# Nanobody substitutions against a Bacteroidota GNAT acetyltransferase domain-containing protein

Target sequence, possibly a single domain of the protein: MSLTIQQVPLEIIWQVRQEVMYPEHTIEQVKLEDDALGRHLGLFAAGELRSVISLFQQGDSLQFRKFATLLPHQGKGFGKHLLQEVFAQAKADGLATIWCNARTAAAPLYQQFGMVPIGETWQQHGHQFVKMQVTL

Starting nanobody, numbered sequentially along the chain: QVQLQESGGGLVQPGGSLRLSCAASGFTSRFGMLRWYRQAPGEEREFVAFIYSIGGFTNYADSVKGRFTISRDNGKNTLYLQMNSLKPEDTAVYFCVASRLSRGESWGQGTQVTVSS

Structure prediction before any mutation:
């Protein structure tokens, strides 16, 4: 099975966010203010989209947001593969840090990549969050 | 209540071409994703190509890249698959599928493509 990663148009990115993360929201409500400045990637398996991620670089720091795997394909390692490639490319680019605002339920995955919690947790929309970061 | 009707299948010699059509009726403006799948005898369904309704973003299975082209006619609610340089391995029933990205799939009945000398 071939796995490829390529940039994905924002219209598809927004649809994934709505279907996977925010099914009660409109397309307008899932857009991020800085989406036009971001780099939006998708992992494809045998030509079909499996996972997406949005990347926002500021200097030597890379934030990832809205990391999601399409519902029928969750639990099959597609998300982890996409994140592995994001980390590999960031290291190759000489970036200093990668960070995200993580739901605490996702922390074990990010810890496998060396990310650690920074600061205190907070609540938002029924979920607990913590900033997680790694120095590359 | 989306209804999909494929047409254009048939018998063709290796190296030949066919153009499949899929007419959609019902609430077609709700589709984000239009796809072709195929199923050869005794095999699982296989992805062929998709086109996203906004912006025309496309992608293909490796086995058909460079030979097949997916397209749509916005004015006629019709999805197309142009198949060139056909091989015996392309023999299958071809299905048109409409959905959101991962939800709400509607499948056509399929059209047979047979590539044989």
């Amino acid at each position: 099975m071939s796995l490829t990663i390529q940039q994905v148009p924002l219209e598809i990115i927004w649809q994934v966010r709505q279907e996977v993360m925010y099914p009660e929201h409109t397309i307008e409500q899932v857009k991020l203010e800085d989406d036009a400045l971001g780099r939006h990637l998708g992992l494809f398996a045998a030509g079909e989209l499996r996972s997406v991620i949005s990347l926002f670089q500021q200097g030597d720091s890379l934030q990832f947001r809205k990391f999601a795997t399409l519902l029928p394909h969750q639990g099959k390692g597609f998300g982890k593969h996409l994140l592995q490639e994001v980390f590999a490319q960031a290291k190759a680019d000489g970036l200093a840090t990668i960070w995200c605002n993580a739901r605490t339920a996702a922390a074990p995955l990010y810890q496998q990549f060396g990310m650690v919690p920074i600061g205190e947790t907070w609540q938002q929309h029924g979920h607990q969050f913590v900033k997680m970061q790694v120095t590359l | 209540q989306v209804q999909l009707q494929e047409s254009g299948g048939g018998l063709v010699q290796p190296g030949g071409s066919l153009r499949l059509s899929c007419a959609a009726s019902g609430f077609t403006s709700r589709f984000g994703m239009l796809r072709w799948y195929r199923q050869a005898p005794g095999e699982e369904r296989e992805f062929v190509a998709f086109i996203y309704s906004i912006g025309g973003f496309t992608n293909y299975a490796d086995s058909v890249k460079g030979r097949f082209t997916i397209s749509r006619d916005n004015g006629k609610n019709t999805l197309y698959l142009q198949m060139n340089s056909l091989k015996p391995e392309d023999t299958a029933v071809y299905f048109c599928v409409a959905s959101r990205l991962s939800r709400g799939e509607s499948w056509g009945q399929g059209t047979q493509v047979t590539v044989s000398s």

All structures and binding effects here are computed estimates, and none has been tested by experiment.

## The CDR2 loop

Trial 1 makes the substitution Y52W in the nanobody's CDR2. In its presence, predicted binding appears greatly diminished relative to the reference, meaning the best design so far, here the starting nanobody. Y52 lies against target helix residues E11 and I12, whereas the tryptophan variant has no reliable modeled position on the target. The larger ring may not fit the space that tyrosine occupies.

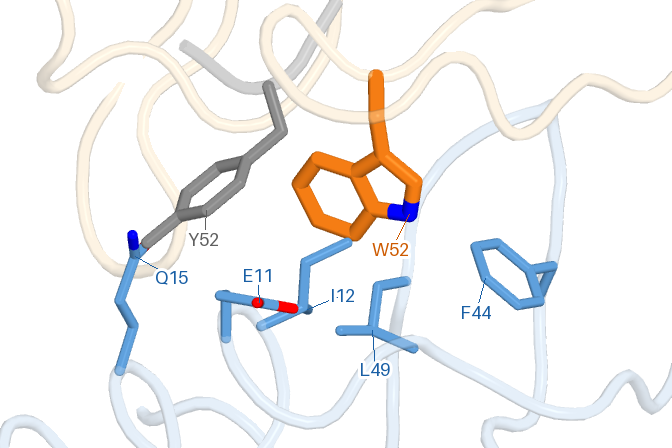
Y52W near target E11, I12, Q15 and F44, with the old side chain in gray, the new one in orange and target residues in blue. Throughout, dashed lines are the polar contacts of just the one model drawn; the text goes by what most predictions agree on, which may be fewer bonds.

Trial 2 tests S53N, and the variant is predicted to associate less readily than the reference. Neither serine nor asparagine keeps in contact with the target, but the neighboring binder residue I54 stops touching target E11. The effect is probably indirect, through the shape of the loop.

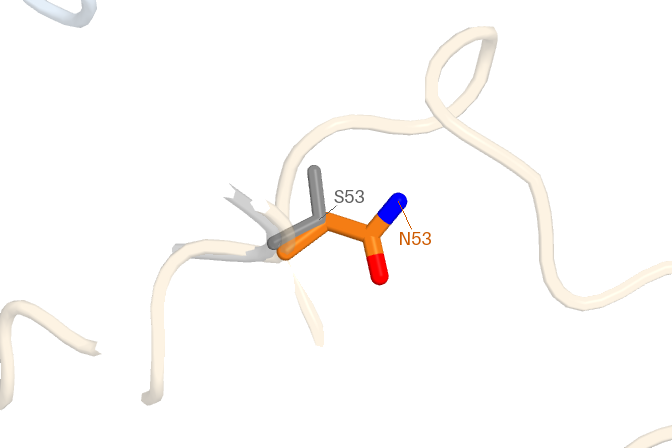
S53N in CDR2, with no target residue near enough to be drawn.

For G56D in trial 3, the predicted outcome against the reference is a large loss. Position 56 makes no lasting target contact in either form. Elsewhere, binder Y52 gains a hydrogen bond to target Q15 and binder S102 meets target L70, while binder I54 leaves target E11. These shifts do not explain so large a loss. The loop may need glycine's backbone freedom, or an added negative charge may suit this acidic surface poorly.

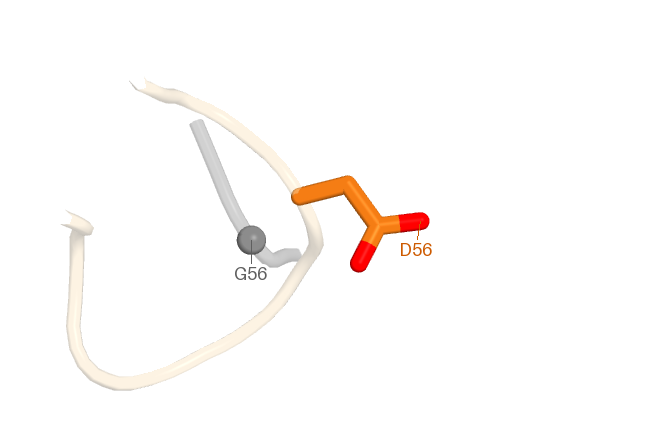
G56D in CDR2, with no target residue within drawing range.

## The CDR3 and CDR2 contacts

With L101Y in CDR3, trial 4, modeled binding appears sharply diminished. L101 nestles against target I12, Q15 and V16, and its backbone hydrogen-bonds to target E19. With tyrosine, no dependable complex emerges, which suggests that this patch of helix cannot accommodate a long, rigid ring with a polar tip.

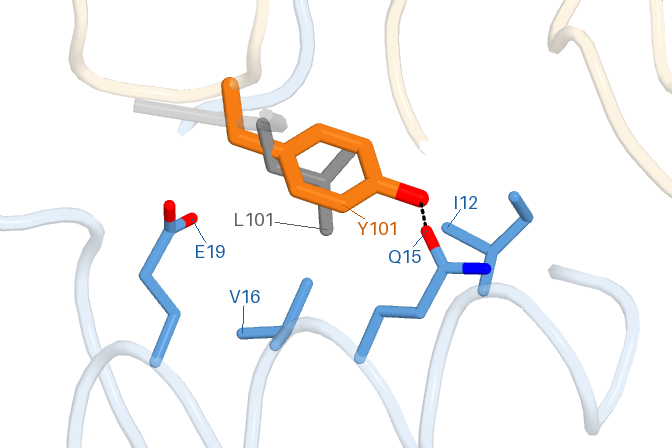
L101Y beside target I12, Q15, V16 and E19.

The N59F variant of trial 5 is predicted to associate far less readily than the reference. In CDR2, N59 rests on target G47 and hydrogen-bonds to its backbone. Phenylalanine cannot make that bond and needs more room. Either could be why the variant's placement on the target becomes uncertain.

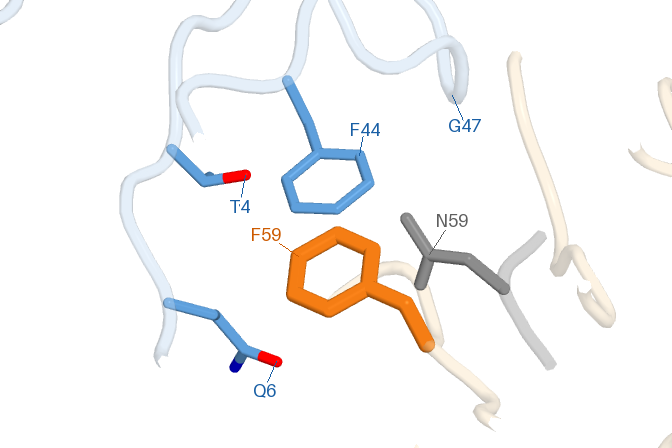
N59F beside target T4, Q6, F44 and G47.

Trial 6 tests I54F in CDR2, and the computed outcome relative to the reference is a gain. Isoleucine sits against target E11, whereas phenylalanine only grazes it. Over in CDR3, S102 picks up a contact with target L70. The local contacts do not account for the improvement, which may come from a small change in how the nanobody sits. I54F is carried forward into the new reference.

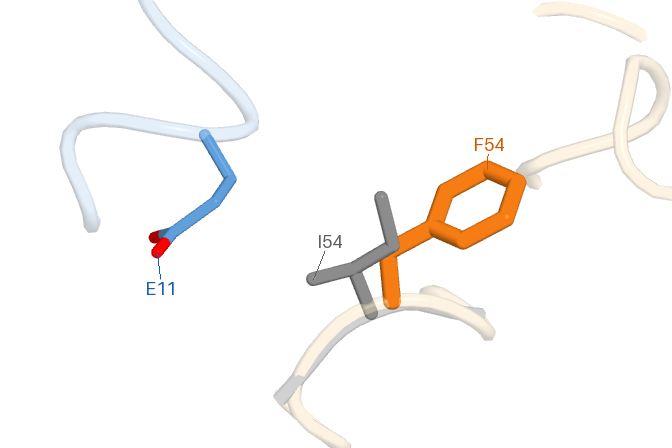
I54F beside target E11.

In the presence of S102W, trial 7, predicted binding appears much weaker. S102 hydrogen-bonds to target E19 through both its backbone and its side chain, and touches target loop residues L70 and P72. The tryptophan variant cannot be placed with confidence. Serine's small size and hydroxyl probably let it reach the carboxylate in a space too tight for an indole ring.

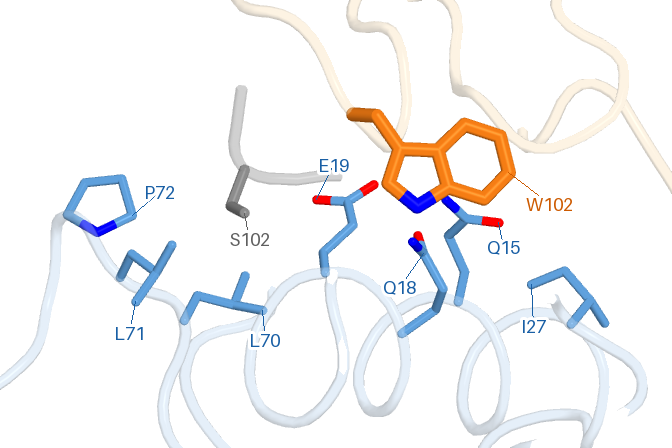
S102W, laid onto the reference pose, near target Q18, E19, L70 and P72.

Trial 8 makes L101G, a variant expected to associate far less readily than the reference. Glycine removes the side chain that covers target I12, Q15 and V16, and the model no longer settles on a binding mode. Taken with L101Y, this suggests that the position needs a nonpolar side chain of about leucine's size.

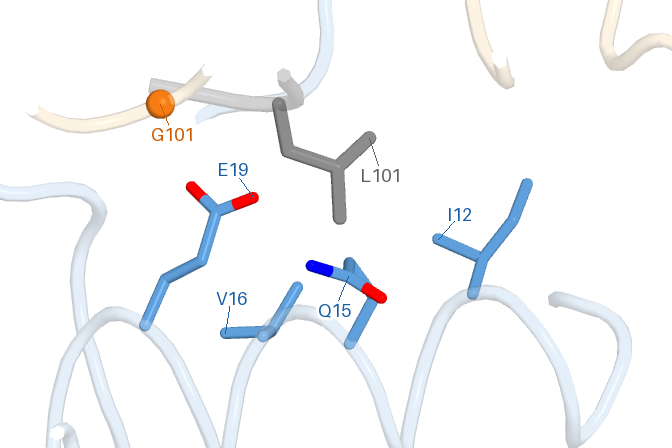
L101G, laid onto the reference pose, near target I12, Q15, V16 and E19.

## Around the target's strand residues F44 and E48

For F57Y in trial 9, the predicted result against the reference is a large loss. In CDR2, F57 lies on a hydrophobic patch formed by target P9, I12 and F44. Tyrosine adds only a hydroxyl, yet the variant has no trustworthy bound arrangement. That hydroxyl may crowd the patch or be buried without a hydrogen-bond partner.

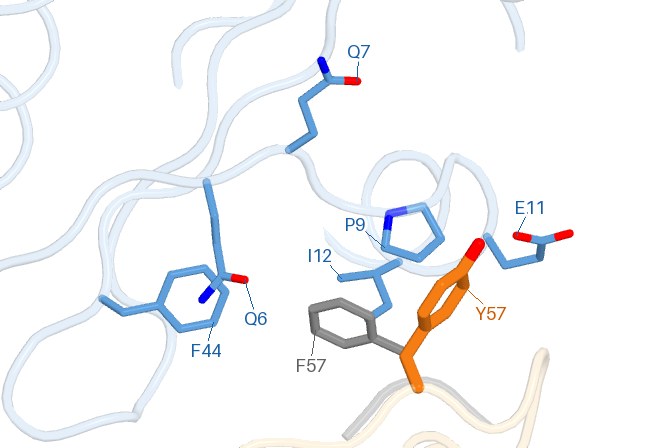
F57Y, laid onto the reference pose, near target Q6, P9, I12 and F44.

With F50E in trial 10, computed binding appears greatly diminished. The ring of F50, also in CDR2, meets that of target F44, and with glutamate the complex is no longer well defined. The substitution likely costs a hydrophobic contact while placing a negative charge near target E48.

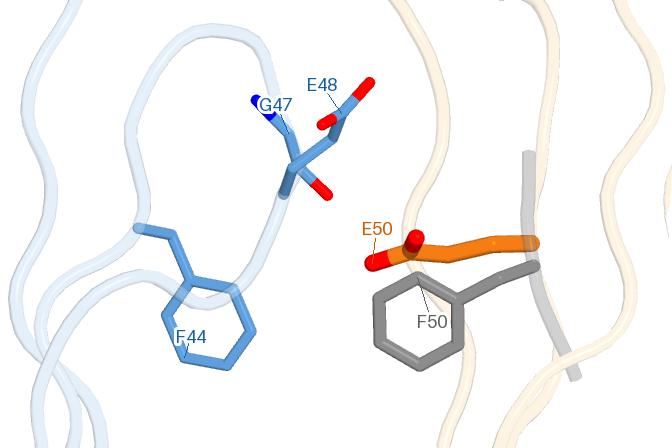
F50E beside target F44, G47 and E48.

Trial 11 tests R35K in CDR1, and the variant is predicted to associate about as readily as the reference. Lysine keeps the salt bridge that arginine makes with target E48, so either positive side chain seems to serve. Binder Y52 gains a hydrogen bond to target Q15, while binder S102 loses touch with target L70. The reference retains R35.

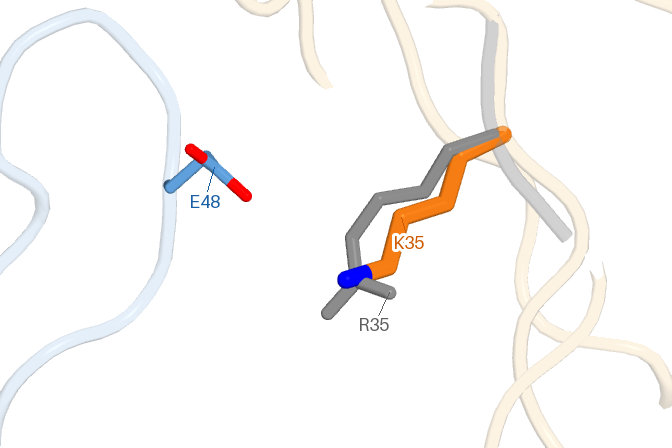
R35K beside target E48.

## CDR2 along the target helix

For F54P in trial 12, the predicted outcome compared with the reference is a gain. Proline settles against target E11, which phenylalanine only brushes. Binder Y52 now also reaches target Q15, although binder L101 loses its contact with target I12. Proline restricts the backbone and may hold CDR2 in a shape that suits the helix. P54 replaces F54 in the reference.

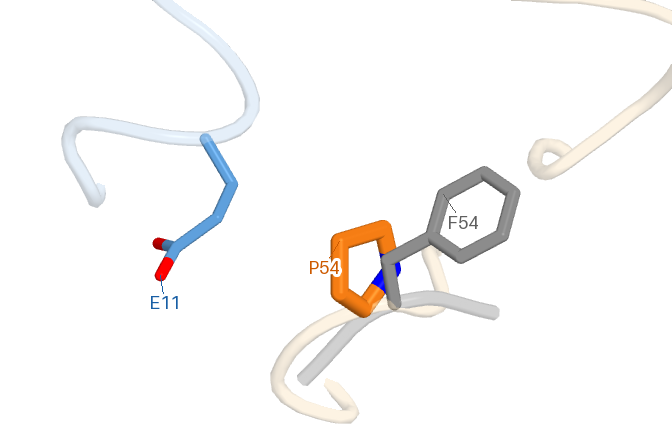
F54P beside target E11.

In the presence of Y52V, trial 13, modeled binding appears strongly reduced. Tyrosine spans target E11, I12 and Q15, while the valine variant finds no convincing position. Valine is probably too short to cover that surface. Since the larger tryptophan also fares badly, the site seems to call for tyrosine's particular size and shape.

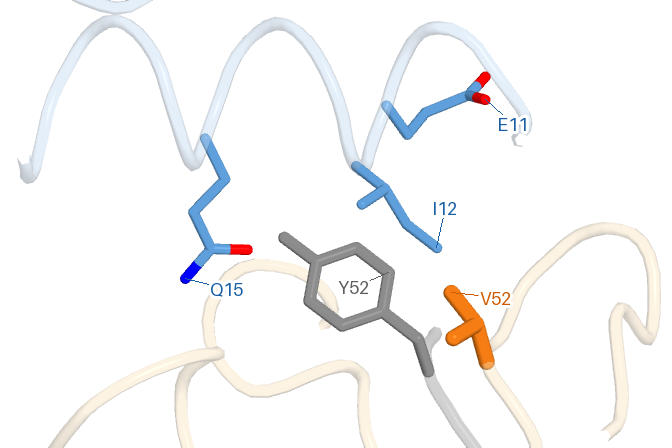
Y52V beside target E11, I12 and Q15.

The P54H variant of trial 14 is expected to associate less readily than the reference. Histidine does not maintain proline's contact with target E11, and binder Y52 slips off target Q15. Added contacts, from binder N59 to target G47 and from binder L101 to target I12, do not make up the difference. Across isoleucine, phenylalanine, proline and histidine, contact with target E11 alone does not track the outcomes, so loop shape may matter more here.

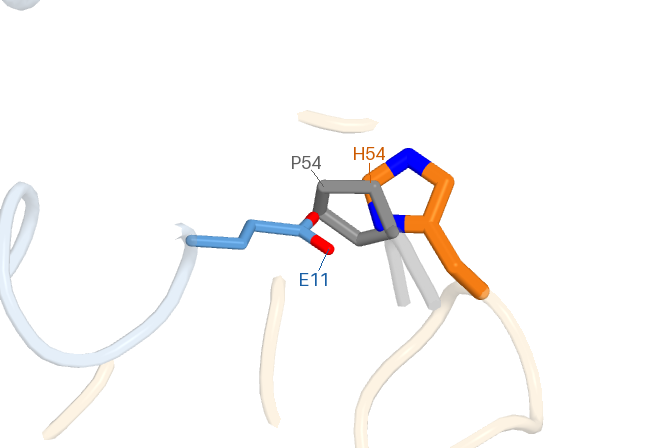
P54H beside target E11.

## CDR3 and the neighboring CDR1 and CDR2 side chains

Trial 15 makes S99G in CDR3, and the computed outcome against the reference is a gain. Neither residue has a persistent target contact, but the interface shifts. Binder M33 comes to rest on target I12 and Q15, and binder F50 moves from target F44 to I12. Binder R35 loses its salt bridge with target E48, and binder Y52 its contact with target Q15. Glycine may provide room or flexibility for nonpolar side chains to close around the helix. S99G joins P54 in the reference.

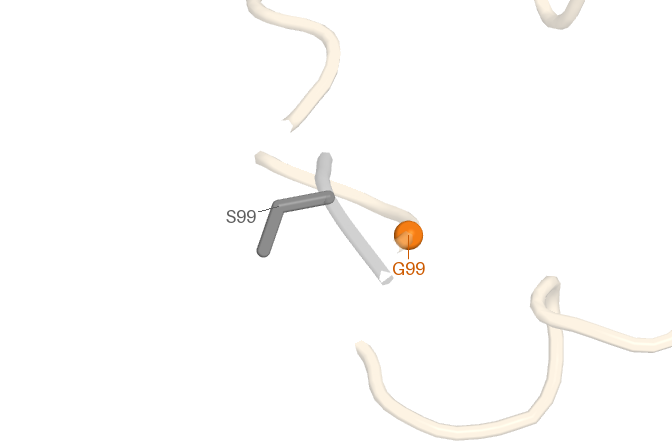
S99G in CDR3, with no target residue close enough to appear.

With F50Y in trial 16, predicted binding appears greatly diminished. Phenylalanine contacts target I12, whereas tyrosine lies against target F44 instead. Contacts also disappear between binder M33 and target Q15, binder F57 and target V8, and binder S102 and target P72. Together with F50E, this suggests that a polar group at this position disturbs the seating of the whole nanobody.

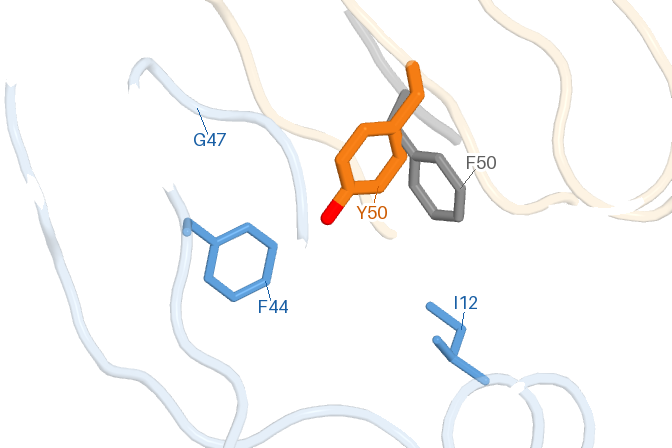
F50Y beside target I12, F44 and G47.

Trial 17 tests M33H in CDR1, and the variant is predicted to associate about as readily as the reference. Histidine touches target I12 and Q15 just as methionine does, so the position seems to tolerate different chemistry at a similar size. The reference retains M33.

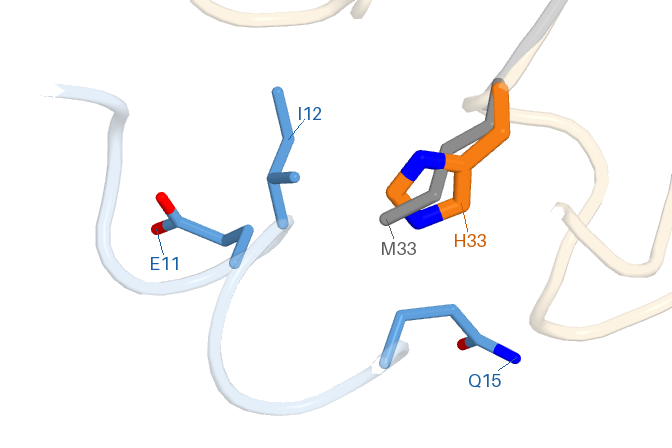
M33H beside target E11, I12 and Q15.

## The whole interface

The best design overall carries I54P and S99G relative to the starting nanobody. It is predicted to bind far better than the start, and its interface is modeled with confidence.

Final sequence: QVQLQESGGGLVQPGGSLRLSCAASGFTSRFGMLRWYRQAPGEEREFVAFIYSPGGFTNYADSVKGRFTISRDNGKNTLYLQMNSLKPEDTAVYFCVAGRLSRGESWGQGTQVTVSS

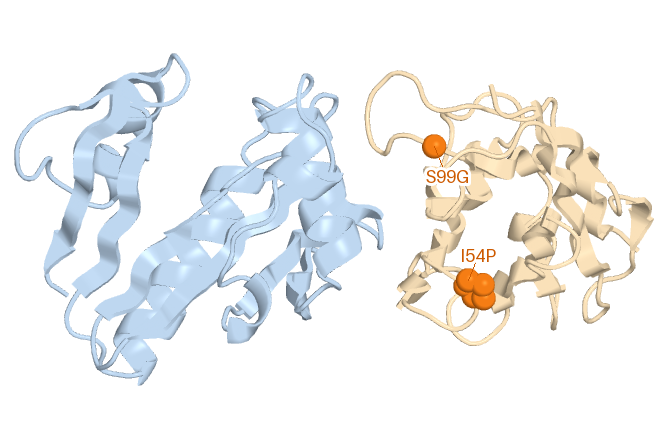
The final complex, with the target in pale blue, the nanobody in pale orange and the substitutions I54P and S99G as orange spheres.

The predictions favor a binder that covers the target's nonpolar surface around I12 and F44 with closely fitted side chains. Binder F57 spans target Q6, V8, P9, I12 and F44, while binder M33, F50 and Y52 converge on target I12. Among the residues tried, the preference is for phenylalanine at 50 and 57 and tyrosine at 52, with methionine or histidine acceptable at 33.

Polar contacts flank this patch. Target E19 takes hydrogen bonds from the backbone of binder L101 and S102 and from the serine hydroxyl, and the models favor keeping a medium aliphatic side chain at 101 and a small hydrogen-bonding one at 102. On the other side, binder N59 supplies a compact amide for the backbone of target G47. Binder R30 pairs with target Q18 and E19, binder Y37 and F47 meet target E48, and binder D62 hydrogen-bonds to target S2, though no trial tests these positions. The salt bridge from binder R35 appears dispensable.

The predicted gains come from positions that touch the target little or not at all, with proline favored at 54 and glycine at 99, probably for their effects on loop shape. The predictions argue against added hydroxyls at 50 and 57, acidic residues at 50 and 56, asparagine at 53, aromatic bulk at 59, 101 and 102, and shortened side chains at 52 and 101.